Client: My target is a DNA-packaging protein: MALSEARRASLLAYCRIEEPTAEELLTLEGLYDAAVGYMEQAGVSEPEEGTPRRAQYDLCVNFMVLRDFDLREATITGTIVNDNPAFRRLLTQLKLTEPDVSNLDTSGGGEV

The starting design is a 78-residue minibinder: SMRMMHALVEFAKEHREQFESEAGDDPELQALVDEFYFLVEKMDSVPDGDPNRTEEDLDKMIDDFFEKFSKLLAKANQ

Structure prediction before any mutation:
Amino acid sequence: MALSEARRASLLAYCRIEEPTAEELLTLEGLYDAAVGYMEQAGVSEPEEGTPRRAQYDLCVNFMVLRDFDLREATITGTIVNDNPAFRRLLTQLKLTEPDVSNLDTSGGGEV
Amino acid sequence: SMRMMHALVEFAKEHREQFESEAGDDPELQALVDEFYFLVEKMDSVPDGDPNRTEEDLDKMIDDFFEKFSKLLAKANQ
């Protein structure tokens, strides 16, 4: 999924990045793509914009992008995300409340 | 923890109009929205480098944020 200009602006504000360099923008876009990929592998589909569920999804993505952006030189991103209990609760809630289509979202790639 | 605090406050402010709209005339949901943003304003009031706040205190505020947000979303999705 491509990072929209509106979503990029939201992430920049969330991360408090003012006047990002071209390198910072490329990094942010890569981290966004990785976070969305993580959500897909966790069985969480991107919800429709403007819904409360989308806000929860977006917070999870924002959290991962911020942690990875701050710690990209120091730690393995996936490990840190998994060790945060507050984030894990939000992610688990999304997974447990995913509409029935979540199992169908993996139909193209197979889960094995 | 202060960077995460600022990020969570910014996220919450960005969504305030959405959640007020979702509450509409539902008094239970409106109370959850009010509770959530009361916490957000408290978080927003913490100065950078406040010597009276430990990292444990900030972590508790962050945990409270996620708990109140989860309650709000659970009700809003009903």

Where do they meet?

Consultant: The structures and binding effects I describe are computed predictions, not measurements. Binder helices 1 and 3 cover a mostly helical site. Binder F11, F66 and F69 gather around target L59, with target Y14, A55 and L90 nearby. Binder R3 forms a salt bridge with target D70, while binder E22 and L73 meet target P52.

Client: Binder A7, in helix 1, rests against target Y14. What does A7→V do?

Consultant: It is strongly disfavored by the calculation. No reliable bound arrangement emerges, perhaps because branched valine needs more room than this spot offers.

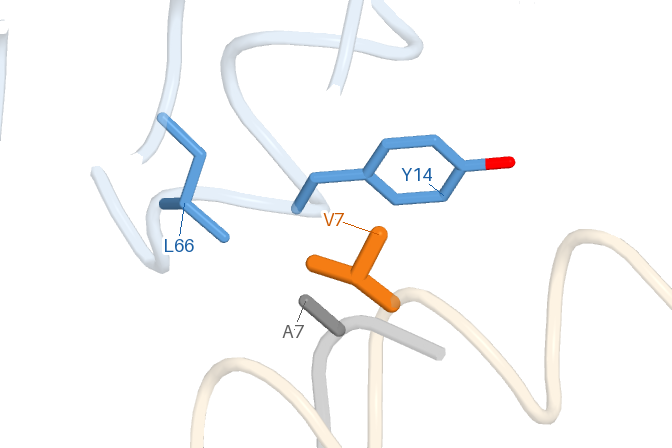
Binder A7→V near target Y14 and L66, with the old side chain gray, the new one orange and target residues blue. Only one of the repeated predictions is pictured each time, with dashes for its possible hydrogen bonds; the description keeps to bonds found in a majority of the models.

Client: In helix 3, binder L73 touches target P52 and Q56. What about L73→M?

Consultant: Predicted affinity increases, and this becomes the parent sequence. Methionine keeps both partners, and binder N77 gains a hydrogen bond to target Q56. A flexible, unbranched chain may let the helix settle more comfortably.

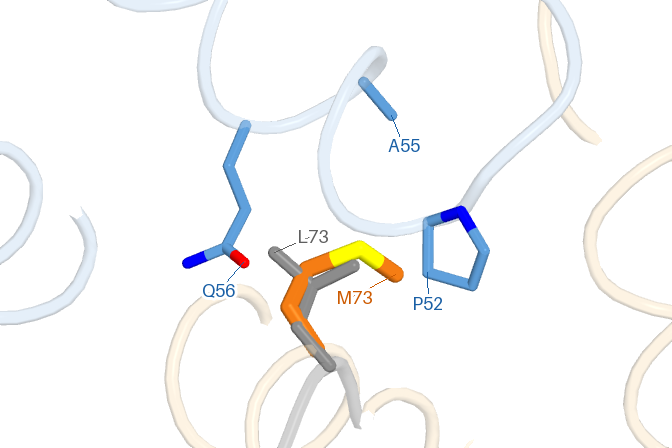
Binder L73→M with target P52, A55 and Q56.

Client: Back at the binder alanine against target Y14, how does A7→G fare?

Consultant: It is expected to be a stronger binder, so G7 joins M73 in the parent sequence. Glycine only grazes Y14. It usually costs helix stability, but together with the valine result, this suggests that a close approach matters more here.

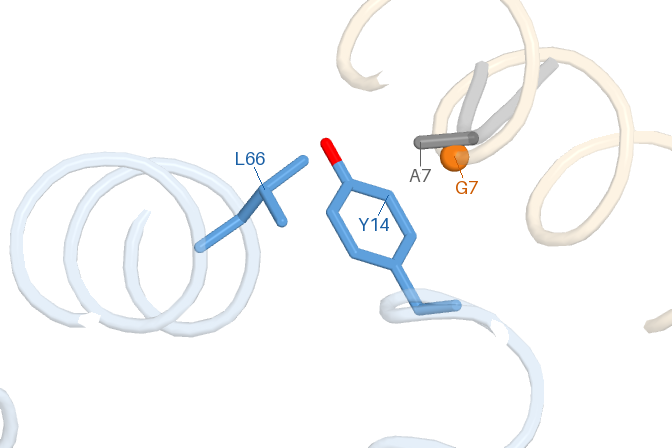
Binder A7→G with target Y14 and L66.

Client: Binder F11 sits among target Y14, A55, D58 and L59. What follows from F11→W?

Consultant: Predicted affinity decreases sharply. Tryptophan loses D58, and contacts shift elsewhere: binder F69 leaves target A55, for example, while binder H15 reaches it. The larger ring probably disturbs the seating of both helices.

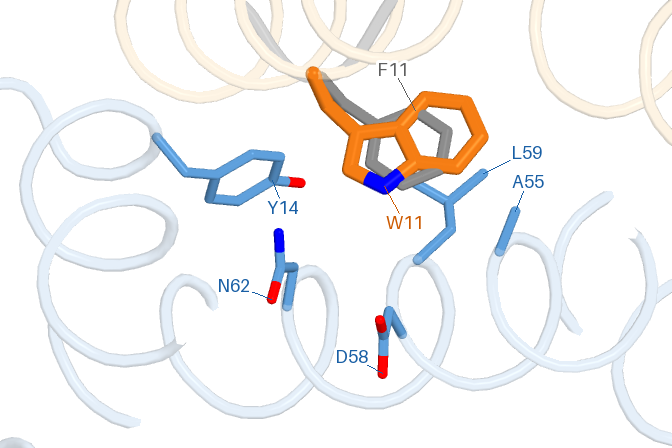
Binder F11→W among target Y14, A55, D58, L59 and N62.

Client: Binder F19 touches target A55, and binder M73 touches target P52 and Q56. Suppose F19→L comes with M73→L?

Consultant: That design is expected to be a much weaker binder. L19 has no lasting target contact, while L73 keeps the same partners. Undoing the methionine substitution probably contributes, and losing the ring against A55 may add to it.

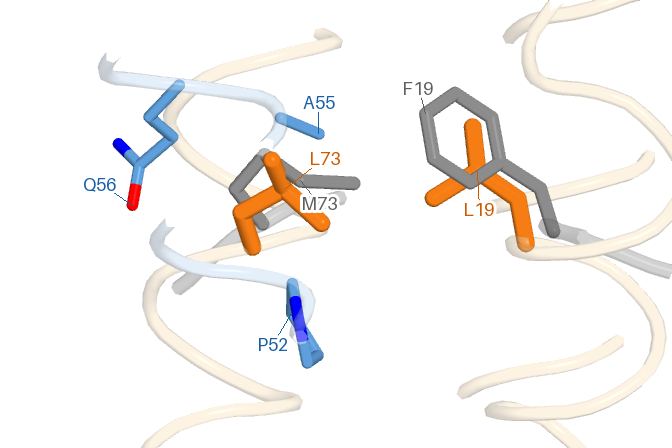
Binder F19→L and M73→L with target P52, A55 and Q56.

Client: What if F11→I replaces the binder's ring beside target Y14 and L59?

Consultant: The calculation strongly disfavors it and finds no dependable placement for the binder. Isoleucine is hydrophobic too, but its short, branched shape probably cannot fill the space of a flat ring.

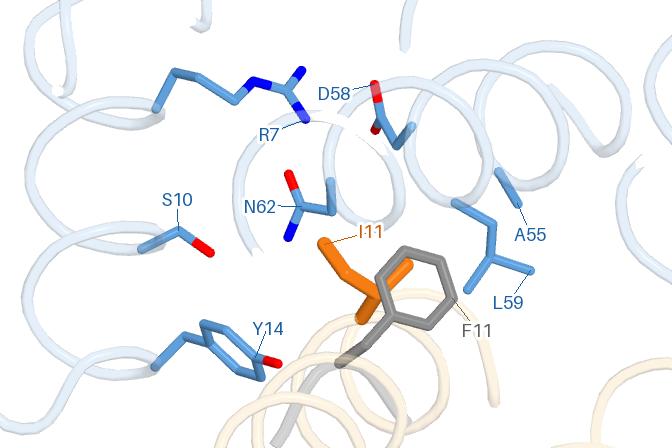
Binder F11→I with target residues including Y14, A55, D58 and L59.

Client: And F11→Y in that same pocket, with K71→R at a binder position lacking steady target contact?

Consultant: Predicted affinity decreases. Tyrosine keeps target Y14 and L59 and hydrogen-bonds to the A55 backbone, but loses D58; binder R71 stays unengaged. Accommodating the hydroxyl may cost more than its bond returns, though the substitutions are not separated.

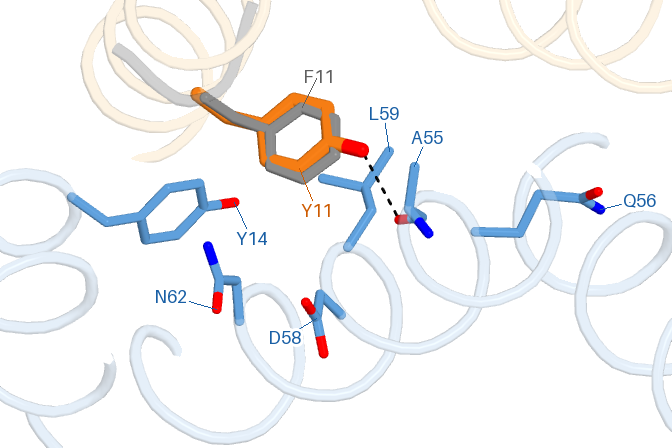
Binder F11→Y with target residues including Y14, A55, D58 and L59.

Client: Binder E10 lies against target A13, and binder S70 hydrogen-bonds to target Q93. What do E10→A and S70→D do?

Consultant: Predicted affinity is about unchanged, and the parent sequence stays. A10 just brushes target A13 and Y14, and binder D70 scarcely reaches Q93. Neither original contact seems essential.

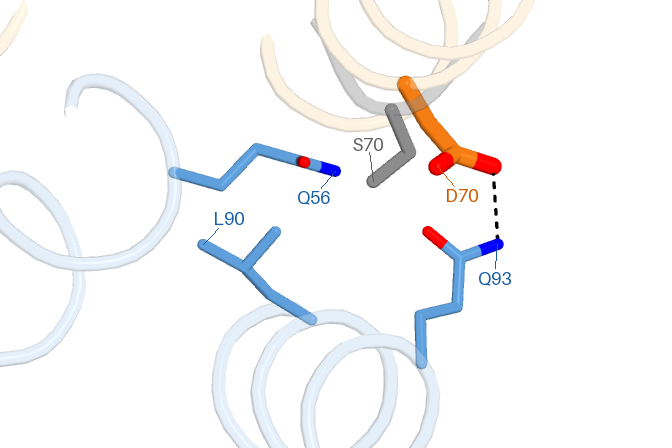
Binder S70→D with target Q56, L90 and Q93.

Client: Binder L8 only skims target Y14 and L59. How about L8→F?

Consultant: It is neither favored nor disfavored by the calculation, so L8 remains. The ring lies against target Y14, L59 and F63, while binder S70 loses its bond to target Q93. Extra contact need not raise predicted affinity.

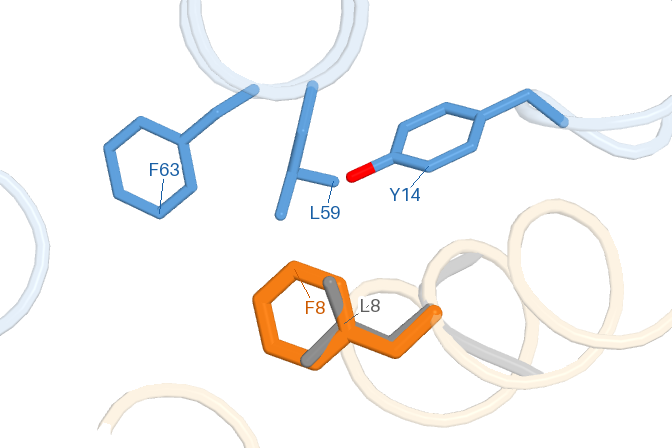
Binder L8→F with target Y14, L59 and F63.

Client: Near the end of helix 3, binder M73 rests on target P52 and Q56, and binder A74 hardly reaches target Q93. How does M73→E with A74→L compare?

Consultant: It is expected to be a weaker binder. E73 touches and hydrogen-bonds to Q56 but leaves P52, while L74 settles against Q93. A charged group probably suits the nonpolar proline ring less than methionine does, but either substitution could contribute.

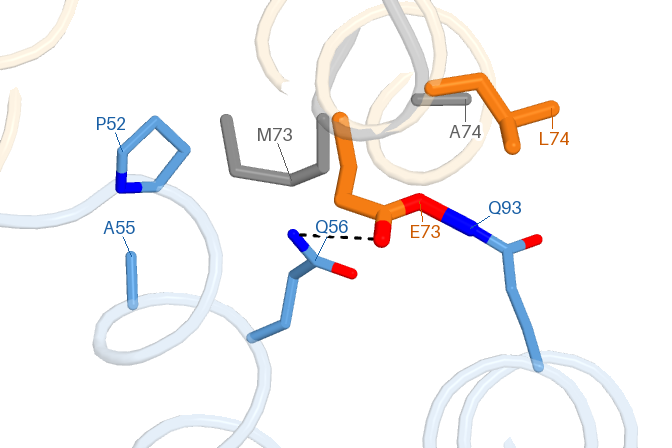
Binder M73→E and A74→L with target P52, A55, Q56 and Q93.

Client: Binder H6 leans on R16 in a target loop. What happens with H6→F?

Consultant: It is expected to bind about as well, and is not carried forward. Phenylalanine also leans on R16, suggesting that either ring serves. The bond from binder S70 to target Q93 again disappears.

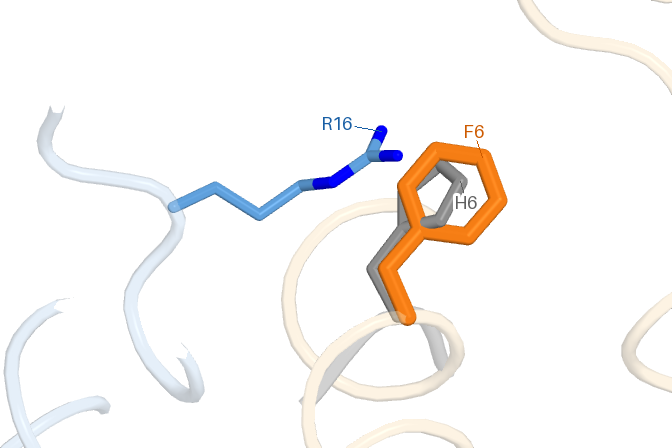
Binder H6→F beside target R16.

Client: Binder L8 grazes target Y14 and L59, and binder D63 grazes target A86. What of L8→W with D63→L?

Consultant: Predicted affinity decreases greatly. W8 contacts and hydrogen-bonds to Y14, but L63 has no stable target partner, and binder F11 and F69 lose target D58 and A55, respectively. The bulky indole may displace the central rings, although D63→L could share responsibility.

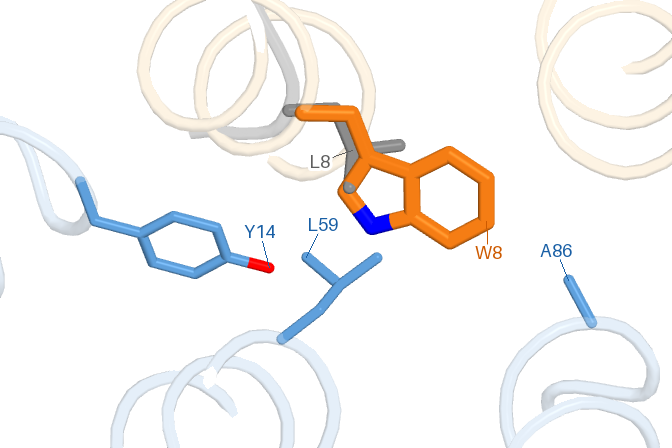
Binder L8→W with target Y14, L59 and A86.

Client: Binder E14 hydrogen-bonds to target S10, and binder F69 nestles among target A55, Q56, L59 and L90. What about E14→R with F69→Y?

Consultant: This design is heavily disfavored by the calculation. No trustworthy complex results, so there are no contacts to explain it. A hydroxyl in largely nonpolar surroundings, the charge reversal, or both could be the cause.

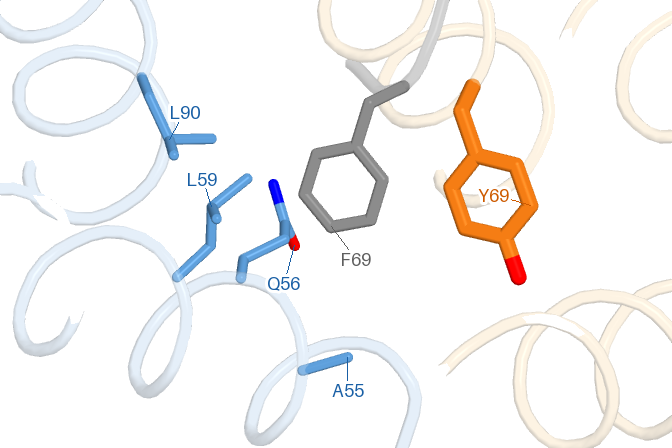
Binder F69→Y, overlaid on the parent's pose, with target A55, Q56, L59 and L90.

Client: Returning to binder L8, at the fringe of target Y14 and L59, what does L8→Y do alone?

Consultant: It is expected to be a far weaker binder. Y8 rests only on L59, while binder E10 and E14 take up contact with target Y14. Since phenylalanine is tolerated here, the added hydroxyl is the likely problem, perhaps shifting helix 1.

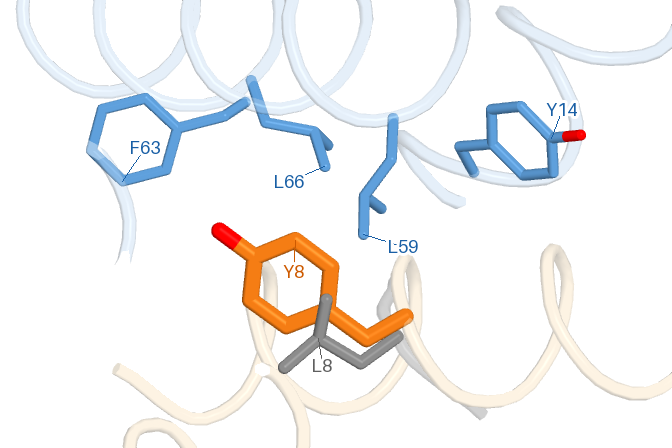
Binder L8→Y with target Y14, L59, F63 and L66.

Client: Binder E22, in helix 1, touches target P52, while binder I62, in helix 3, has no regular target partner. What comes of E22→N with I62→Q?

Consultant: The pair is favored by the calculation, and both enter the parent sequence. N22 only brushes target G50 and P52, and Q62 remains unengaged, so the contacts do not explain the gain. Removing a charge beside the proline might help, but neither substitution is isolated.

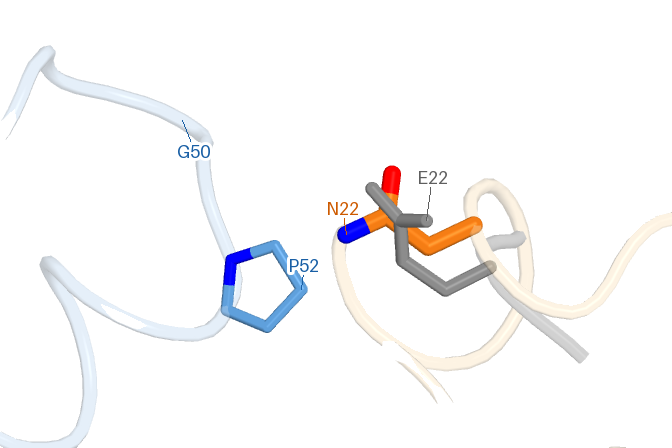
Binder E22→N near target G50 and P52.

Client: Now binder N22 skims target G50 and P52, and binder S70 skims target L90 and Q93. How about N22→W with S70→K?

Consultant: Predicted affinity increases, and both are kept. W22 lies against target T51 and P52 and hydrogen-bonds to the G50 backbone, a bond that binder Q18 gives up. Binder N77 also reaches P52. Binder K70 rests on target Q93, though close to the similarly charged R89. Tryptophan plausibly suits this edge by offering both a flat face and a hydrogen-bond donor, but lysine may share the credit.

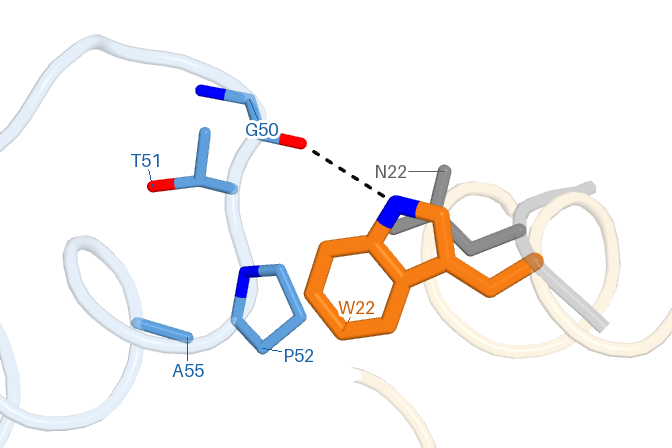
Binder N22→W with target G50, T51, P52 and A55.

Client: Which design comes out best overall?

Consultant: That one, carrying A7→G, E22→W, I62→Q, S70→K and L73→M. Its interface is confidently modelled, and it is expected to be a much stronger binder than the starting design. Its sequence is: SMRMMHGLVEFAKEHREQFESWAGDDPELQALVDEFYFLVEKMDSVPDGDPNRTEEDLDKMQDDFFEKFKKLMAKANQ

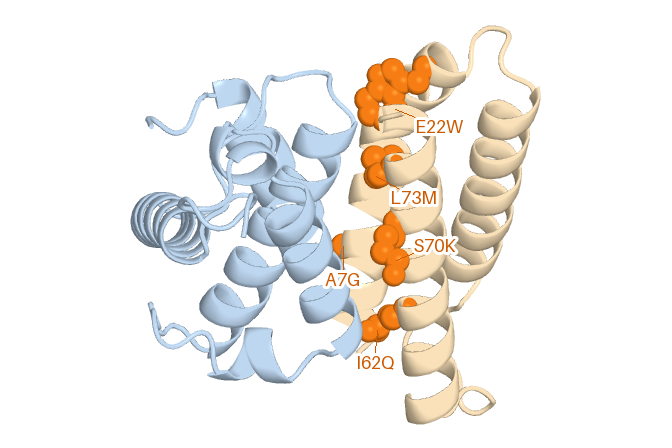
The whole final complex, with the target pale blue, the binder pale orange and side chains that differ from the start as orange spheres.

Client: So what does this target want from a binder?

Consultant: The predictions favor an aromatic core around target L59, supplied by binder F11, F66 and F69. The evidence is clearest at position 11, where phenylalanine fares better than tryptophan or isoleucine, and probably tyrosine. The roles of binder F66, M4 against target F63, and the R3 salt bridge rest on modelled contacts alone.

Beside target Y14, the calculation prefers minimal bulk at binder position 7. Around target P52 and A55, it favors methionine at binder position 73 and, on evidence from paired substitutions, phenylalanine at 19 and tryptophan at 22. Binder positions 6, 10 and 70 appear more forgiving.

The predictions argue against valine at binder position 7 and tyrosine at 8, and less certainly against tryptophan at 8 or glutamate at 73. Avoid trading existing packing for a new hydrogen bond, since several designs that do so are expected to be weaker binders.